A binder for this target, a protein containing a helix-turn-helix domain, faces an awkward bit of chemistry. The target mixes greasy side chains with plenty of charged ones, and any polar group covered by a partner gives up its water and needs something in return. The candidate here was a 65-residue minibinder.

Target sequence: MKKFGEYVKLLREGKRISLRKFCLELEYDPSNWSKIERGMLPPPKSKQFLTRIGEVLGLNEESEEFYYLLDSAAAAHVPAELVENEEFLDILPVFFRASRGDNPTNKELENLINLLKNS

Starting binder: QSKLELLVEFFAEQKDGKFYEIALRILRLLVEEGVDRGTIKKANRLFKKQYPEYSEEFDEIFNQQ

All structures and binding changes below were computed from modelled interfaces, and none was measured. Each variant was built on the current lead, meaning the best design up to that point, and compared with it.

## K3→Y + E21→M

K3→Y + E21→M was flagged as probably binding more loosely than the starting design. The changes swapped charged residues in binder helices 1 and 2 for greasier ones. Neither design had a reliable docked position, so no contacts could explain the drop, and the start remained the lead.

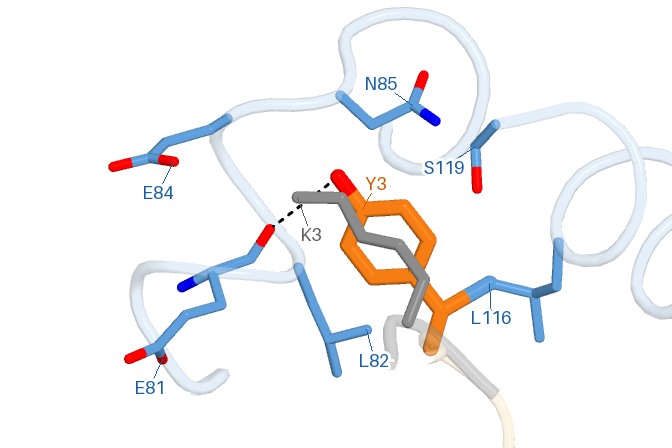
K3→Y with target E81, L82, L116 and S119; close-ups show the old side chain in gray, the new one in orange and target residues in blue. Dashes in these pictures mark polar contacts in a single prediction; only those that persist from model to model count as bonds in the text.

## R25→Y

R25→Y weakened the predicted association with the target. An aromatic ring replaced a flexible, positive side chain in helix 2, but the binder's placement stayed uncertain and the cause was unclear. The change was dropped.

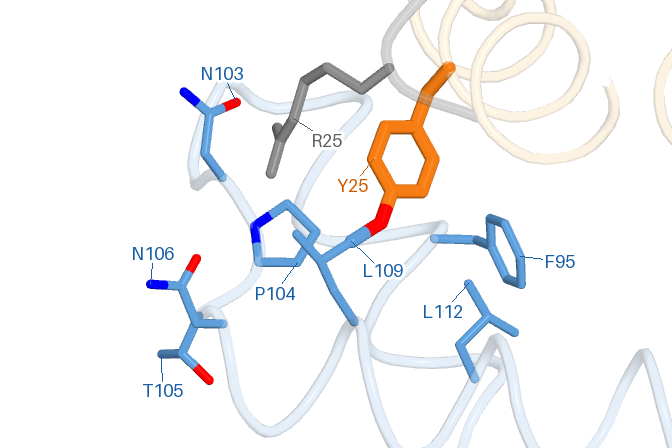
R25→Y with target N103, P104 and L109.

## L29→H

L29→H presumably left binding on par with the lead. This made a helix 2 position more polar, though without a trustworthy pose the tie said little about its surroundings. Leucine stayed.

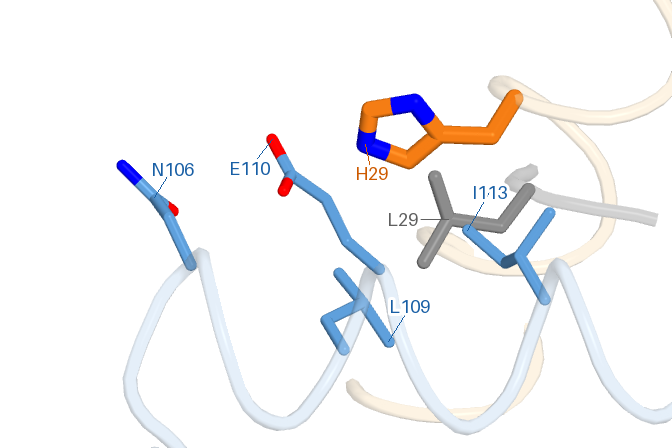
L29→H with target N106, L109, E110 and I113.

## L4→E + F10→M

With L4→E + F10→M, modelled binding deteriorated. Helix 1 acquired a negative charge and lost an aromatic ring, and there was still no dependable complex in which to separate their effects. The pair was discarded.

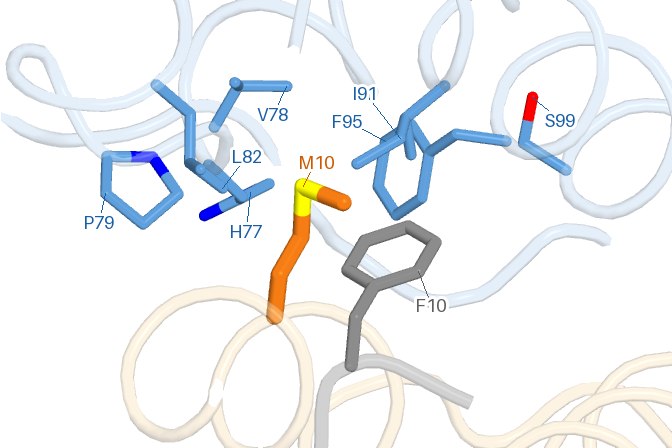
F10→M with target P79, L82, I91 and F95.

## F10→M + K18→R

The predicted interaction benefited greatly from F10→M + K18→R, which became the current lead. A well-defined pose appeared, with binder M10 against target I91 and F95. In the binder's loop, R18 hydrogen-bonded to the backbone of target S99, despite lying near the like-charged target K47.

Flexible methionine plausibly suited that greasy patch, but neither change was tested alone. F10→M had just lost in other company, so its partner change evidently mattered.

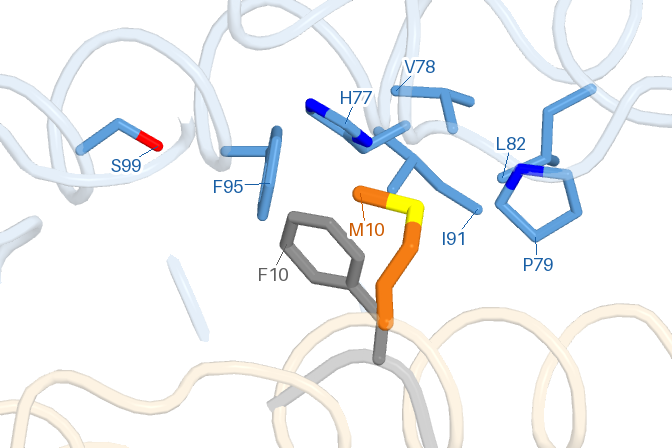
F10→M with target V78, L82, I91 and F95.

## L4→A

After L4→A, the binder was expected to hold on far more loosely, and the change was rejected. In helix 1, L4 had rested against target I113, L116 and K117; with alanine, the pose became unreliable. Leucine's nonpolar reach probably helped seat this end of the helix, which would also fit the earlier loss involving L4→E.

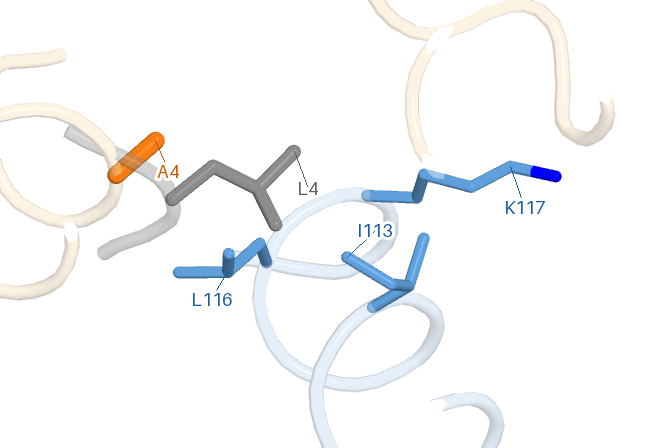
L4→A with target I113, L116 and K117.

## K3→A + E13→Y

K3→A + E13→Y came out as probably tighter than the lead and replaced it. Binder K3 had formed a salt bridge with target E87 and touched F88, L116 and S119, whereas A3 sat against F88 and L115. Further along helix 1, E13 had only grazed target K45, while Y13 packed against target H77.

Helix 2 also gained contacts, with binder I22, I26 and L30 meeting target A98, L112 and L116 respectively, while binder L4 and L7 lost some. The binder seemed to have settled differently, and the pair's benefit outweighed losing the salt bridge.

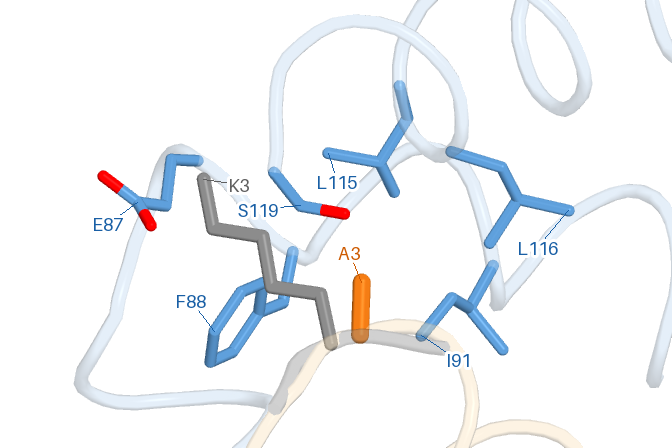
K3→A with target E87, F88 and L115.

## D16→E + L30→V

In terms of binding, D16→E + L30→V was presumably far inferior to the lead and was set aside. Binder loop residue D16 had hydrogen-bonded to the backbone of target K47, and L30 in helix 2 had covered target I113 and L116. The variant had no convincing pose. Glutamate may have overshot the hydrogen bond, or valine fallen short of the hydrophobic patch, or both.

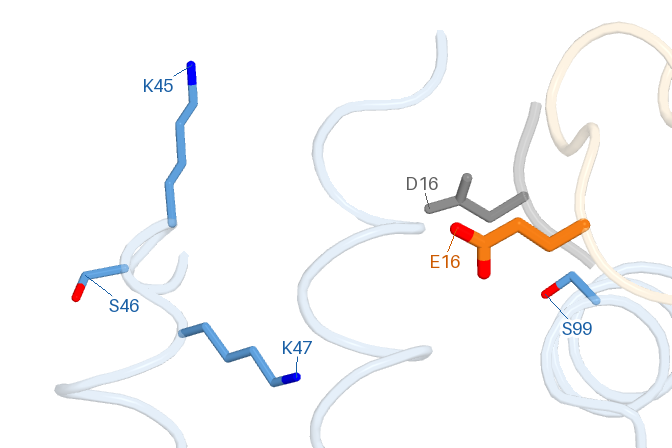
D16→E with target K45, S46 and K47.

## A3→I + I22→W

A3→I + I22→W reduced predicted binding, so the lead stood. Binder I3 kept target F88 but traded L115 for L116 and S119. In helix 2, W22 added target V94 and F95 to the A98 and P104 that isoleucine had already reached.

Meanwhile, binder Y13 lost target H77, and binder E9 approached the like-charged target E81. The extra bulk apparently bought local packing at the expense of the overall fit.

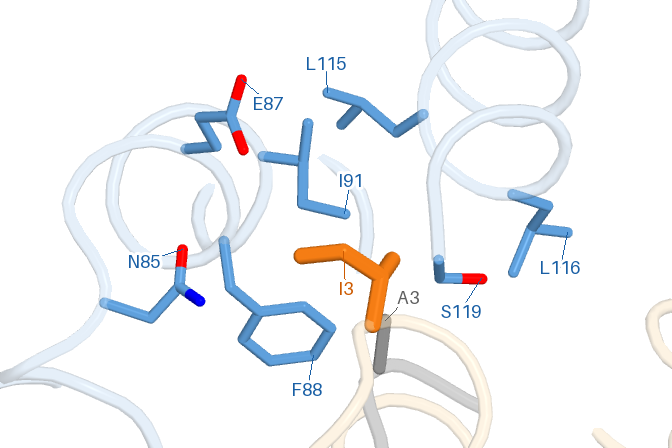
A3→I with target F88, L115, L116 and S119.

## L29→K

The modelled interaction benefited greatly from L29→K, giving a new lead. Lysine packed against the same target residues as leucine, L109 and I113. The visible gain was over at binder Y13, which now touched target A74 and F95 and hydrogen-bonded to the A74 backbone.

Lysine's slim carbon stem can cover a greasy surface while its charged tip stays in water. That may have let the helices settle better, though the local contacts alone did not explain the gain.

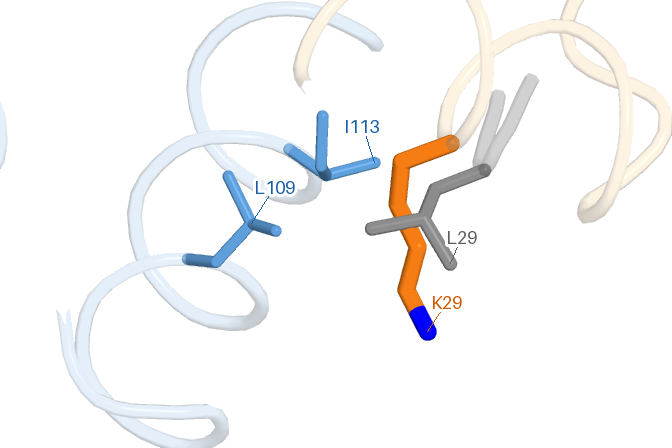
L29→K with target L109 and I113.

## Q1→R + L30→R

After Q1→R + L30→R, the computed grip on the target was far looser, and the pair was dropped. Binder Q1 had merely brushed target E81 and F88, while L30 had lain on target I113 and L116. The variant could not be placed reliably. Putting a charge on that hydrophobic patch was the likelier culprit, although it was not isolated.

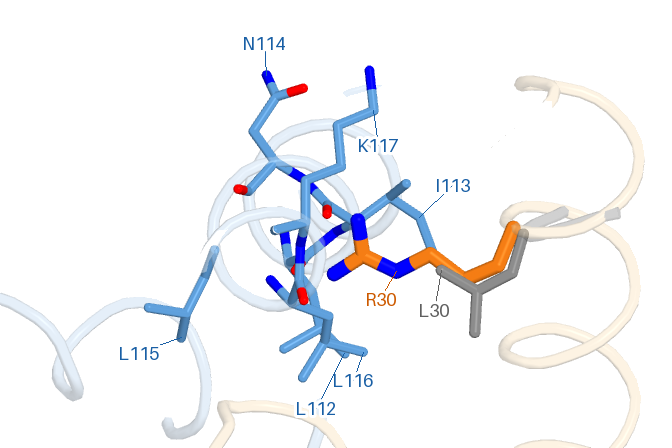
L30→R, laid onto the earlier design's pose, with target I113, L116 and K117.

## Y13→L + R25→I

Y13→L + R25→I was flagged as probably much looser than the lead, which was retained. Binder Y13 had contacted target K45, A74, H77, F95 and S99 and made its backbone hydrogen bond; L13 touched V78 and P79 instead. Binder R25 had hydrogen-bonded to target N103, whereas I25 packed on L109. Binder M10 also lost target P79 and L82.

Neither replacement side chain could hydrogen-bond, and the new greasy contacts apparently did not compensate.

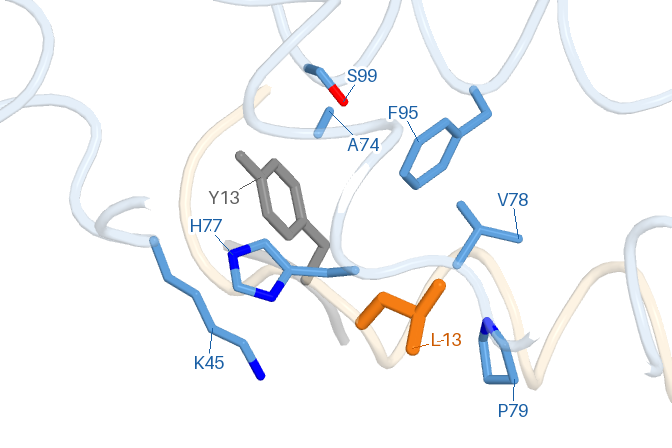
Y13→L with target A74, H77, V78, P79 and F95.

## L7→H + L30→I

L7→H + L30→I sharply weakened the predicted association and was not kept. In helix 1, L7 had packed against target I91 and L112, while binder L30 had covered target I113 and L116. No credible pose remained.

Histidine probably brought unwelcome polarity, and isoleucine branches closer to the backbone than leucine. Every replacement of L30 had now lost heavily, but always alongside another change.

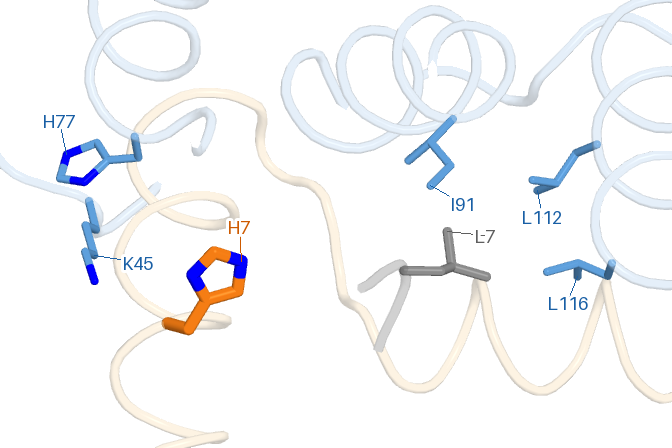
L7→H, laid onto the earlier design's pose, with target I91, L112 and L116.

## K29→F

K29→F presumably made binding far inferior to the lead's, so lysine stayed. The ring kept target L109 and I113 and added N106 and E110. Across the interface, however, binder L6 lost target I91 and binder L7 lost L112, while binder A3 and L4 shifted their contacts. A rigid ring may have levered the helices out of their better arrangement.

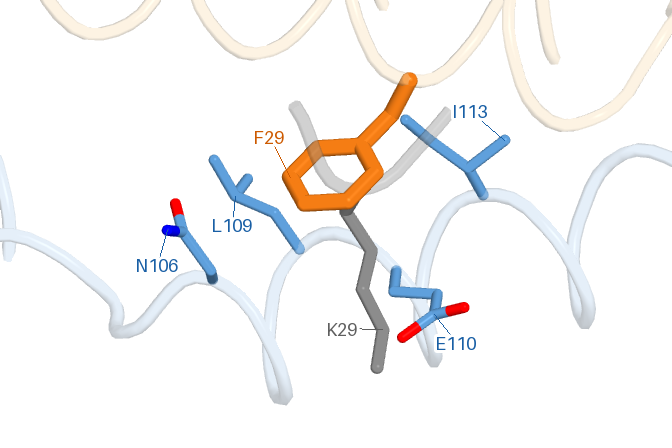
K29→F with target N106, L109, E110 and I113.

## F19→Q + K29→G

With F19→Q + K29→G, predicted binding deteriorated badly, and the pair was rejected. In helix 2, F19 had covered target F95, A98 and S99; glutamine kept only A98, adding a hydrogen bond to its backbone. G29 lost target L109 and scarcely reached I113.

Binder Y13, Q14 and D16 also lost hydrogen bonds, to target A74, K45 and S46 respectively. Reduced packing and glycine's tendency to loosen helices could both have contributed.

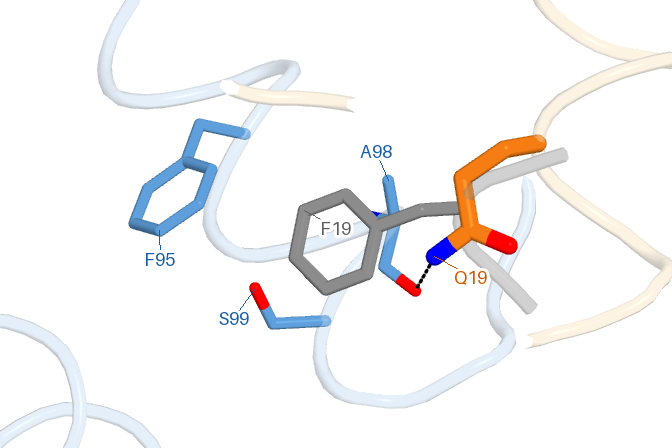
F19→Q with target F95, A98 and S99.

## D16→Y

The computed interaction suffered severely from D16→Y, and aspartate was retained. Binder D16 had hydrogen-bonded to target S46 and the backbones of K47 and Q48. Tyrosine kept only its contacts with K47, and binder Y13 lost target K45 and A74.

A compact carboxylate seemed to fit this target loop particularly well, consistent with the earlier loss involving the longer glutamate.

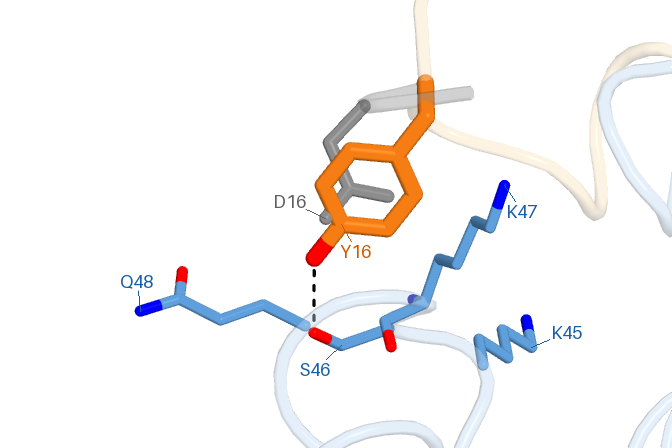
D16→Y with target K45, S46, K47 and Q48.

## What the target wants

The best design overall carried K3→A + F10→M + E13→Y + K18→R + L29→K. It was predicted to bind far better than the start, with a confidently modelled interface.

Final binder: QSALELLVEMFAYQKDGRFYEIALRILRKLVEEGVDRGTIKKANRLFKKQYPEYSEEFDEIFNQQ

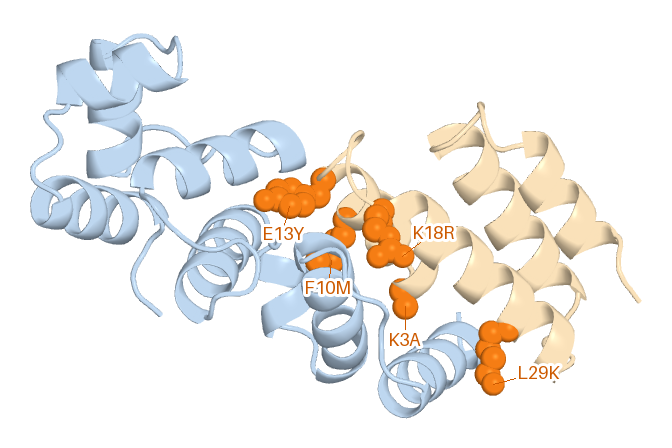
The whole final complex, with the target pale blue, the binder pale orange and side chains differing from the start as orange spheres.

The predictions favored two helices laying nonpolar side chains across the target's hydrophobic face. Binder L6, L7 and M10 covered the patch around target I91, F19 met target F95 and A98, and L4 and L30 flanked target L116. Modest side chains, alanine at binder position 3 and isoleucine at 22, fared better together than bulkier ones.

Around that core, the predictions favored well-fitted polar groups: binder Y13 reaching the target A74 backbone, short D16 at the target S46–Q48 loop, and R25 at target N103. At binder position 29, lysine beat both leucine and phenylalanine. Binder R18 stayed by target G101, though its own contribution was never isolated.

The modelled results argued against shrinking binder L4, enlarging D16 or placing a bulky ring at position 29. Less directly, they discouraged polar replacements for L7 and F19 and any of the tested swaps at L30. Extra contacts at one position were a poor trade when established ones elsewhere came apart.